# Binding the sheet face of Cas2

An aspartate sits at the end of one strand of the CRISPR-associated endoribonuclease Cas2, placing a negative charge at the edge of a largely hydrophobic sheet. This face is the target for a helical minibinder of 76 residues. None of these binders has been made or assayed, and all structures and outcomes are computed.

Target sequence: MILVAYDIANDKVRTRFSKFLAKFGHRLQYSVFQIKHSEKILNNITTEIEHRYRKEFCGADSVMIFRIPEHAETKTIKFGYAKDMDSDILFL

Starting binder: MEEMIREVERIIEELKGYPQLREALEEAKRILEEIKASPPSEKIVRKLRMLLYFAQAAQIVAAQIAAEEAARRHHH

Modelled complex:
């Protein structure tokens, strides 16, 4: 599974983003969604963040993605990359 | 800000007994260490709050794991 945590200041942007995430999973906490791990689903989410939602984020907005494997000894695939100057989006 | 840092640290320590969470908690700890090394700012406080919400969600995931393990032991 993956957990997507976010902090988005604008109410309309935050609501649209949460409705987008709800297509793939369910809310565990106010700004945290549990989503099944699928390469297709993860690519859809990261593509939408990079090409649609990033334009609407404020400078302090951020998204973090955490991978939680189903098996304790499964090799972990990290979804983080170095944050660039234009984005506060982290894939971990 | 110190209270949220301590709470995140407390939760990470509580959950280290769940191997499924190990990699995610290690990443959360790295983010927390970056926050602790950073000058205070609105951006840093917001990132810390988001990390706290992640930690609380991880407690929920840990409860799910424990429930699944208990169910499997009953159906061995």
């Amino acid at each position: 599974m993956i957990l997507v945590a976010y902090d988005i200041a604008n109410d309309k942007v935050r609501t649209r983003f949460s409705k987008f995430l709800a297509k793939f999973g369910h809310r565990l906490q106010y700004s945290v969604f549990q989503i099944k791990h699928s390469e297709k689903i993860l690519n859809n989410i990261t593509t939408e963040i990079e090409h649609r939602y990033r334009k609407e984020f404020c400078g302090a907005d951020s998204v973090m993605i955490f991978r939680i494997p189903e098996h304790a000894e499964t090799k972990t695939i990290k979804f983080g990359y170095a944050k660039d100057m234009d984005s506060d989006i982290l894939f971990l | 800000m110190e209270e949220m840092i301590r709470e995140v640290e407390r939760i990470i320590e509580e959950l280290k007994g769940y191997p499924q969470l190990r990699e995610a908690l290690e990443e959360a700890k790295r983010i927390l260490e970056e926050i602790k090394a950073s000058p205070p700012s609105e951006k840093i406080v917001r990132k810390l709050r988001m990390l706290l919400y992640f930690a609380q969600a991880a407690q929920i995931v840990a409860a799910q794991i424990a429930a699944e393990e208990a169910a499997r032991r009953h159906h061995h």

The binder's helix 3 runs across the sheet, from the target's Asp7 and Asp61 to its Met1 and Leu3, while helix 2 lies against the target's Phe66 and Ile68. Each design is compared with the working design, the best one up to that point.

## 1. p.Gln20Leu and p.Arg46His

Predicted binding to the target under p.Gln20Leu with p.Arg46His is impaired. In the starting binder, Gln20 on helix 2 grazes the target from Ile68 to Ala72, and Arg46 on helix 3 forms salt bridges with the target's Asp7 and Asp61. The variant has no reliable placement, so neither substitution can be singled out. Both are dropped.

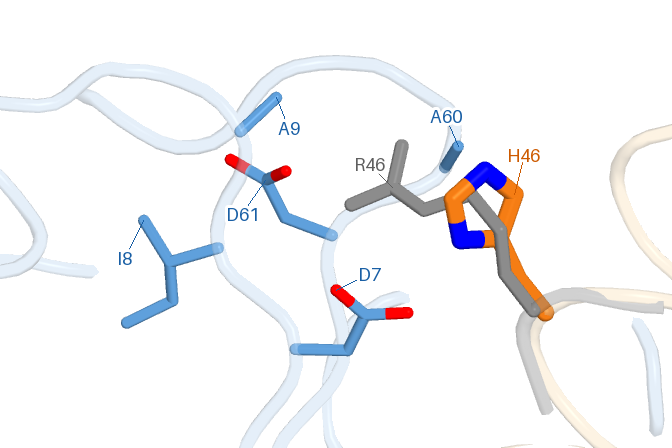
Binder p.Arg46His near target Asp7, Ala60 and Asp61, with the old side chain gray, the new one orange and target residues blue. Here and below, any dashes link polar atoms that lie close in one sampled model; the text counts only contacts that most of the models share.

## 2. p.Arg30Tyr and p.Phe54Tyr

Computed against the working design, p.Arg30Tyr with p.Phe54Tyr is negative for binding. The binder's Arg30 has no stable target contact, whereas its Phe54 rests on the target's Leu3 and Phe66. Burying a hydroxyl in that greasy patch could be costly, but the paired change and an uncertain pose leave the cause open.

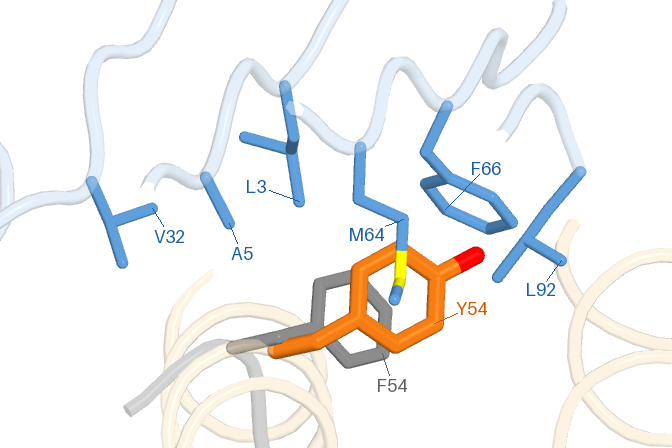
Binder p.Phe54Tyr near target Leu3, Met64 and Phe66.

## 3. p.Pro19Ala

Our model estimates that p.Pro19Ala does not appreciably change binding. The binder's Pro19, on helix 2, only brushes the target's Ala72, and alanine makes no lasting contact. Neighbouring Gln20 gains hydrogen bonds to the backbone of the target's Pro69 and Glu70, without a clear benefit. Proline stays.

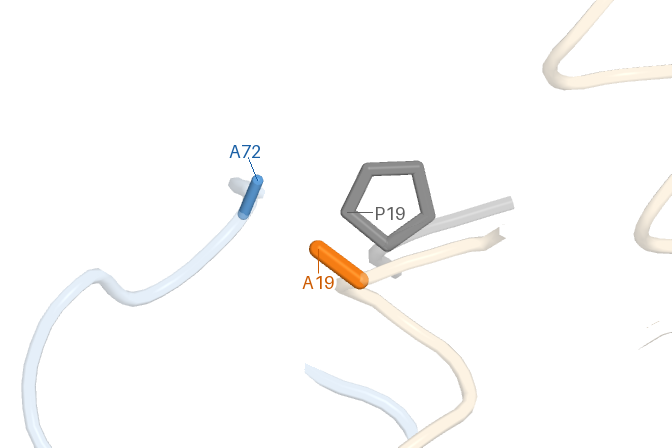
Binder p.Pro19Ala near target Ala72.

## 4. p.Gln64Lys

Introducing p.Gln64Lys into the binder leaves its predicted affinity about the same. Gln64, on helix 3, lightly touches the target's Leu28 and Gln34, and lysine adds a hydrogen bond to the latter. A bond at the rim may be worth little because water competes for it. The substitution is not kept.

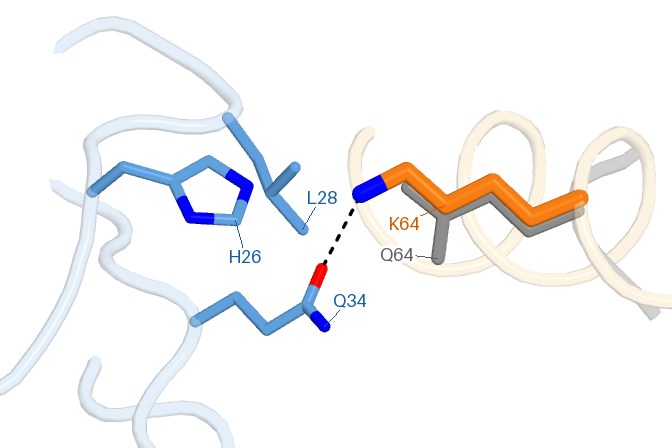
Binder p.Gln64Lys near target His26, Leu28 and Gln34.

## 5. p.Arg30Glu and p.Arg46Met

For the variant with p.Arg30Glu and p.Arg46Met, modelled binding probably deteriorates. One substitution reverses a charge on helix 2 that has no regular target partner. The other removes the charge facing the target's Asp7 and Asp61. No dependable pose emerges to separate their effects, and the starting binder remains the working design.

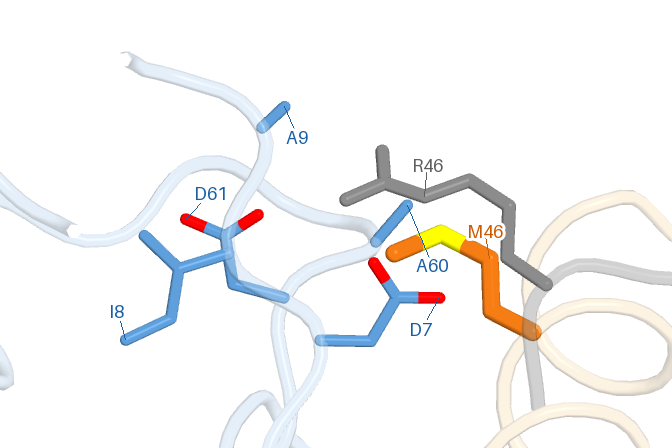
Binder p.Arg46Met near target Asp7, Ala60 and Asp61.

## 6. p.Gln20Arg and p.Glu27Gln

With the working design as the baseline, p.Gln20Arg with p.Glu27Gln raises predicted affinity. Where glutamine hardly engaged the target's loop, Arg20 hydrogen-bonds to the backbone of Pro69 and Glu70, forms a salt bridge with Glu70 and lies along His71 and Ala72. Binder position 27 trades a salt bridge with the target's Lys78 for packing against its Phe66 and Leu92. The binder's Lys47 also reaches the target's Met85.

A long, positive side chain plausibly suits this acidic loop and its available backbone, although the gain belongs to the pair. Both substitutions are carried forward.

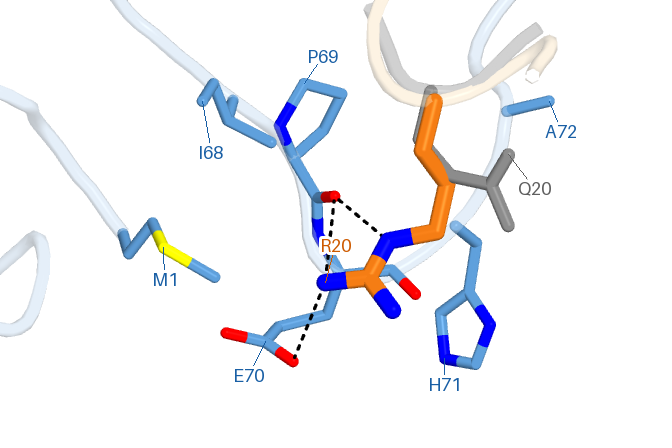
Binder p.Gln20Arg near target Pro69, Glu70, His71 and Ala72.

## 7. p.Leu51Glu

Predicted binding under p.Leu51Glu is severely impaired. The binder's Leu51, on helix 3, makes only glancing contact with the target's Phe66, yet the variant cannot be placed with confidence. A carboxylate here would probably shed water in hydrophobic surroundings with no partner to compensate, and it may also disturb the binder's own packing.

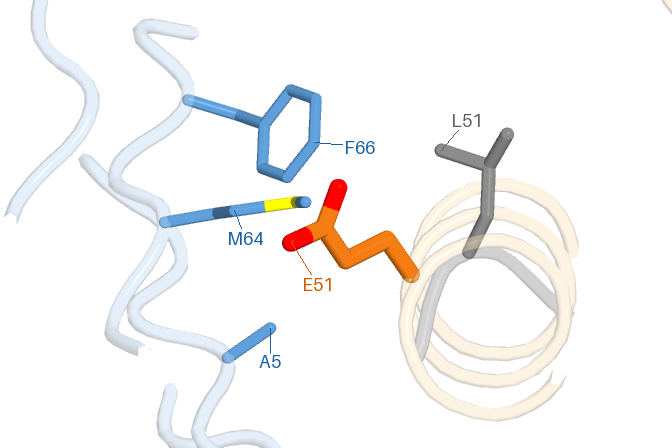
Binder p.Leu51Glu, laid onto the earlier design's pose, near target Ala5, Met64 and Phe66.

## 8. p.Tyr53Met

The computed outcome of p.Tyr53Met against the working design is flat for binding. The ring of Tyr53, on helix 3, leans on the target's Tyr30, while methionine merely skims the target's Gln29, Ser31 and Val32. The binder's Glu23 also loses contact with the target's Thr76. The aromatic pairing appears to contribute little, but with no gain, tyrosine stays.

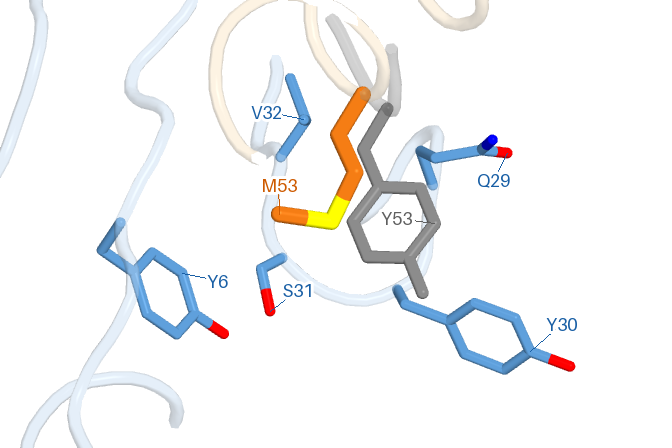
Binder p.Tyr53Met near target Gln29, Tyr30, Ser31 and Val32.

## 9. p.Ala57Phe

Our model estimates that p.Ala57Phe greatly diminishes binding. The binder's Ala57 points from helix 3 directly at the target's Leu28 and Val32. With phenylalanine there is no convincing pose. The likely problem is space: where a methyl group already meets the sheet, a ring would push the helix away.

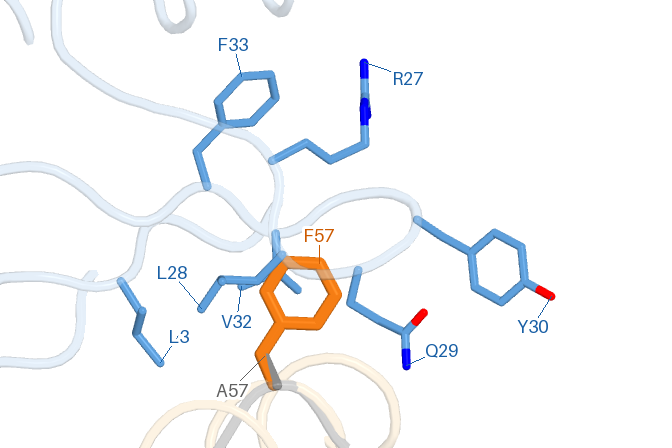
Binder p.Ala57Phe, laid onto the earlier design's pose, near target Leu3, Leu28 and Val32.

## 10. p.Met50Tyr and p.Gln56Leu

Introducing p.Met50Tyr and p.Gln56Leu into the binder sharply decreases its predicted affinity. The binder's Met50 nestles between target residues Ala5 to Asp7 and Ser62 to Met64, and its Gln56 hydrogen-bonds to the target's Gln29. A rigid tyrosine may crowd the first site, and leucine cannot make the bond at the second. The variant has no trustworthy pose, and either change could be responsible.

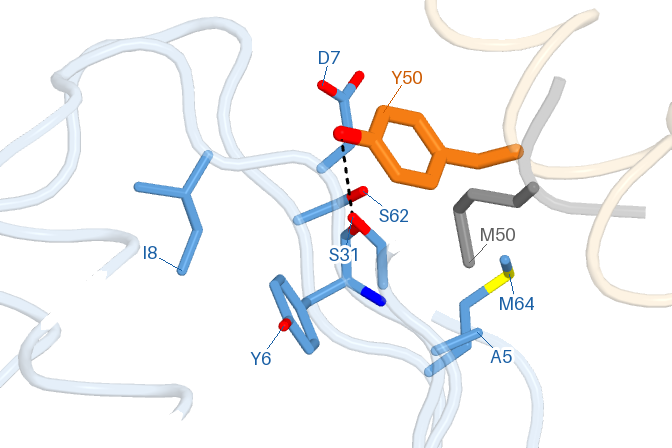
Binder p.Met50Tyr near target Ala5, Tyr6, Asp7, Ser62 and Met64.

## 11. p.Met50Thr and p.Glu69Asp

For the variant with p.Met50Thr and p.Glu69Asp, modelled binding probably improves by a wide margin. Thr50 gives up methionine's contacts with the target's Asp7 and Val63, keeps those with Ala5, Tyr6 and Met64, and adds a hydrogen bond to Ser62. Nearby, the binder's Glu42, Arg46 and Leu51 gain packing against the target's Ala60, Asp61 and Met64 respectively, while its Ala57 loses the target's Leu28.

A shorter side chain may let helix 3 settle onto the sheet, with its hydroxyl satisfied by the serine. Binder position 69 has no steady target contact before or after, so threonine is the likelier cause, though it is not tested alone. Both substitutions enter the working design.

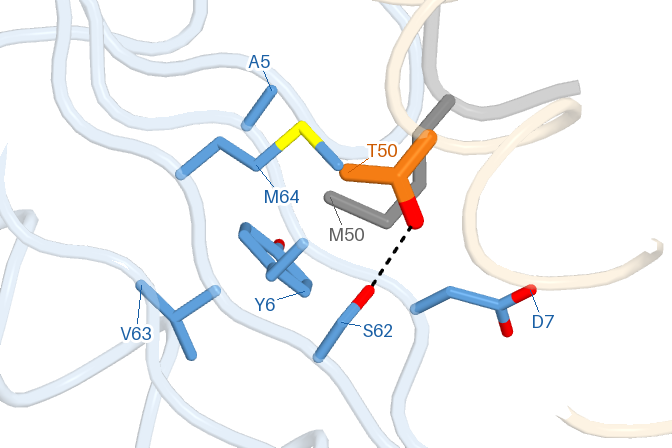
Binder p.Met50Thr near target Ala5, Tyr6, Ser62 and Met64.

## 12. p.Tyr53Gly

With the working design as the baseline, p.Tyr53Gly keeps predicted affinity about level. The binder loses its packing against the target's Tyr30 and Ser31 and a backbone hydrogen bond to Gln29, leaving faint contact with Gln29 and Val32. Elsewhere, its Lys43 gains a salt bridge with the target's Asp88. Together with the methionine variant, this suggests that the ring is dispensable. Glycine is not adopted.

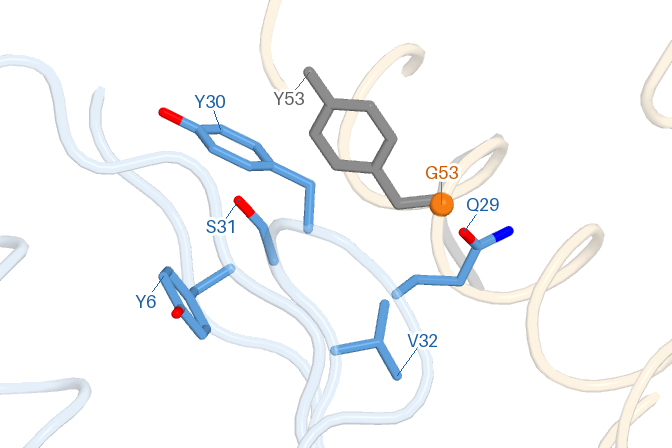
Binder p.Tyr53Gly near target Gln29, Tyr30, Ser31 and Val32.

## 13. p.Glu34Gln and p.Arg46Met

Predicted binding under p.Glu34Gln with p.Arg46Met is preserved. Met46 forfeits the salt bridges but lies against the target's Asp7, Ile8, Ala9 and Ala60. On helix 2, Gln34 reaches the target's Met85, where glutamate had no steady contact, and the binder's Thr50 gains a hydrogen bond to the target's Asp7 backbone. Unlike in design 5, losing the arginine is tolerated, perhaps because these contacts compensate. Neither substitution is kept.

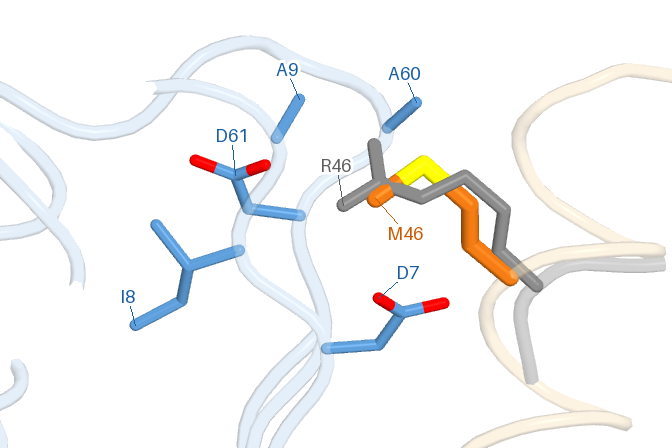
Binder p.Arg46Met near target Asp7, Ile8, Ala9 and Ala60.

## 14. p.Ala57Gly

Computed against the working design, p.Ala57Gly is positive for binding. Alanine presses on the target's Val32, whereas glycine sits in light contact with its Leu3, Leu28, Gln29 and Val32. No new bond explains the gain. Glycine usually destabilizes a helix, but this result and the phenylalanine variant both suggest a tight spot where less bulk allows a better fit. Gly57 is carried forward.

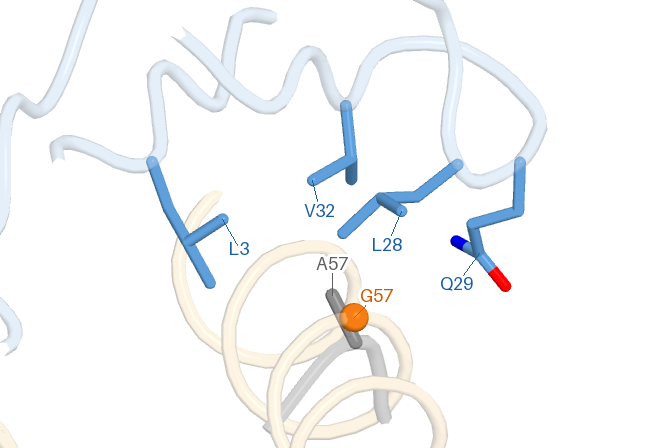
Binder p.Ala57Gly near target Leu3, Leu28, Gln29 and Val32.

## 15. p.Ala28Trp and p.Arg46His

Our model estimates that p.Ala28Trp with p.Arg46His strongly diminishes binding. His46 hydrogen-bonds to the target's Asp7 and the backbone of its Ala60, but lacks the salt bridges. Trp28 finds no stable target contact, where alanine just reached the target's Phe66. The binder's Arg20, Ile31 and Tyr53 also lose interactions with the target's Glu70, Phe66 and Tyr30 respectively. The bulky tryptophan may displace helix 2, although histidine could share the blame.

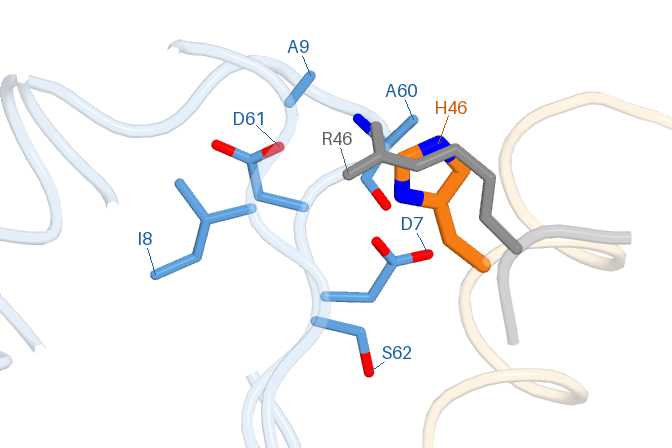
Binder p.Arg46His near target Asp7, Ala60 and Asp61.

## 16. p.Ala24Glu

Introducing p.Ala24Glu into the binder greatly decreases its predicted affinity. Ala24, on helix 2, fits against the target's Phe66. Glutamate extends that contact to the target's Arg67 and Ile68 but forms no salt bridge. Meanwhile, the binder's Arg20 loses its salt bridge with the target's Glu70, and its Ile31 and Val61 come away from the target's Met64 and Ile68. A larger, charged group seems to pry the surfaces apart.

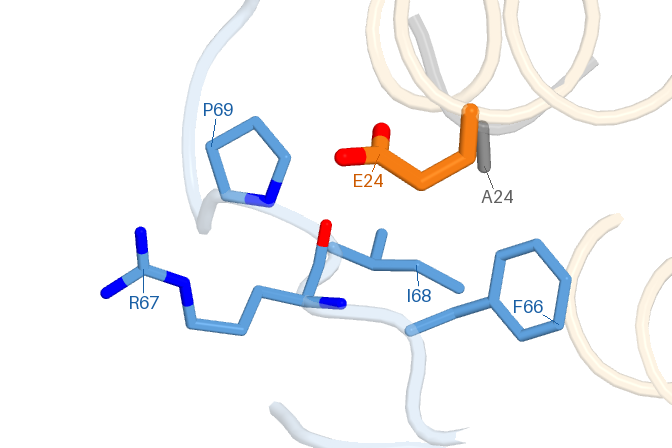
Binder p.Ala24Glu near target Phe66, Arg67 and Ile68.

## 17. p.Thr50Glu and p.Gln64Thr

For the variant with p.Thr50Glu and p.Gln64Thr, modelled binding probably deteriorates severely, and no credible pose is found. Glutamate replaces the threonine that bonds to the target's Ser62, and would bring negative charge into a confined site near the target's Asp7 and Asp61. That is the likelier cause, since the binder's Gln64 has only marginal contacts, but the two effects are not separated.

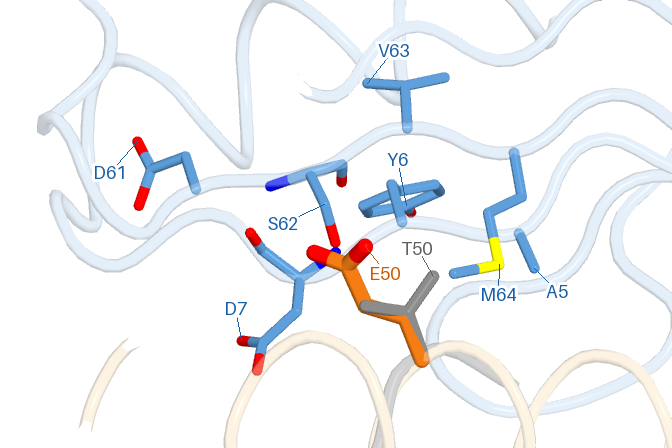
Binder p.Thr50Glu, laid onto the earlier design's pose, near target Asp7, Asp61, Ser62 and Met64.

## 18. p.Arg20Gln and p.Gly57Ala

With the working design as the baseline, p.Arg20Gln with p.Gly57Ala lowers predicted affinity. Both restore starting residues. Gln20 rests on the target's His71, without arginine's salt bridge or backbone hydrogen bonds. Ala57 again presses on the target's Val32, and the binder's Gln56 loses its hydrogen bond to the target's Gln29. The result agrees with designs 6 and 14, though it does not isolate arginine's contribution. Arg20 and Gly57 stay.

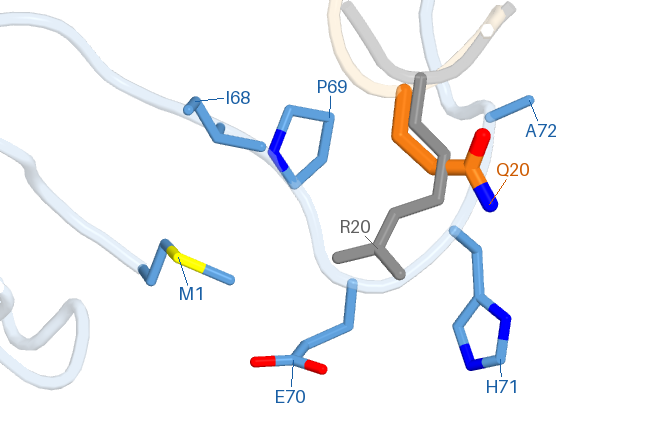
Binder p.Arg20Gln near target Pro69, Glu70, His71 and Ala72.

## 19. p.Arg46Phe and p.Val61Leu

Predicted binding under p.Arg46Phe with p.Val61Leu is essentially preserved. Phe46 replaces the salt bridges with packing across the target's Asp7, Ala9, Ala60 and Asp61, and the binder's Arg49 adds packing against the same Asp7. Leu61 keeps valine's contacts with the target's Met1 and Ile68 but loses Leu3. As in design 13, surface contact may stand in for charge at position 46. The working design is unchanged.

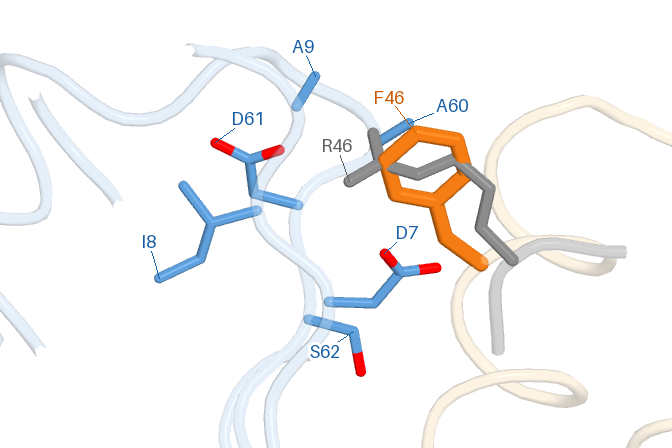
Binder p.Arg46Phe near target Asp7, Ala9, Ala60 and Asp61.

## The resulting binder

The best binder overall is design 14, which carries p.Gln20Arg, p.Glu27Gln, p.Met50Thr, p.Ala57Gly and p.Glu69Asp. It is predicted to bind far better than the starting binder, with a confidently modelled interface.

Final sequence: MEEMIREVERIIEELKGYPRLREALEQAKRILEEIKASPPSEKIVRKLRTLLYFAQGAQIVAAQIAAEDAARRHHH

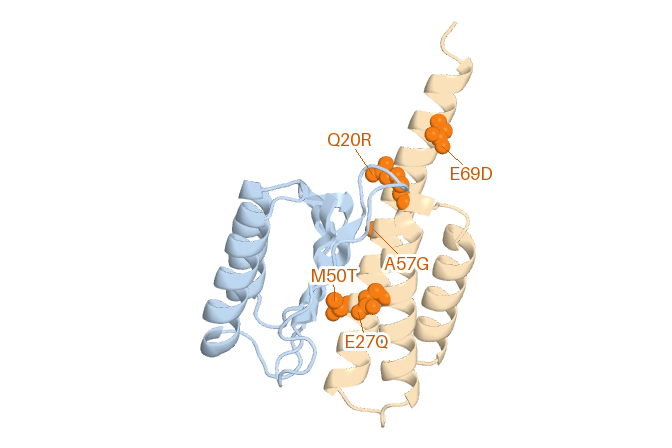
The final complex, with the target pale blue, the binder pale orange and side chains that differ from the start shown as orange spheres.

## What this target wants

The predictions favor small side chains where the helices lie closest to the sheet: threonine at binder position 50, beside the target's Ser62; glycine at 57, over its Val32; and alanine at 24, against its Phe66. Around these, the binder's Leu21, Ile31, Leu51, Phe54, Ile60 and Val61 cover the hydrophobic face formed by the target's Met1, Leu3, Leu28, Met64, Phe66 and Ile68, although most of these binder positions are not varied individually.

At the edges, the predictions favor arginine at binder position 20, facing the target's Glu70, together with glutamine at 27. The binder's Arg46 and Arg49 complement the target's Asp7, but methionine or phenylalanine can serve at 46 in some combinations. Histidine there appears only in pairs predicted to bind less well. Binder positions 19, 53 and 64 tolerate the single substitutions tried, without gain.

The predictions argue most directly against glutamate at binder positions 24 and 51 and a bulky ring at 57. Paired substitutions also caution against tyrosine or glutamate at 50, tryptophan at 28 and tyrosine at 54. Overall, they favor a close, uncharged fit across the middle of the sheet, with positive charges reaching the acidic residues at its rim.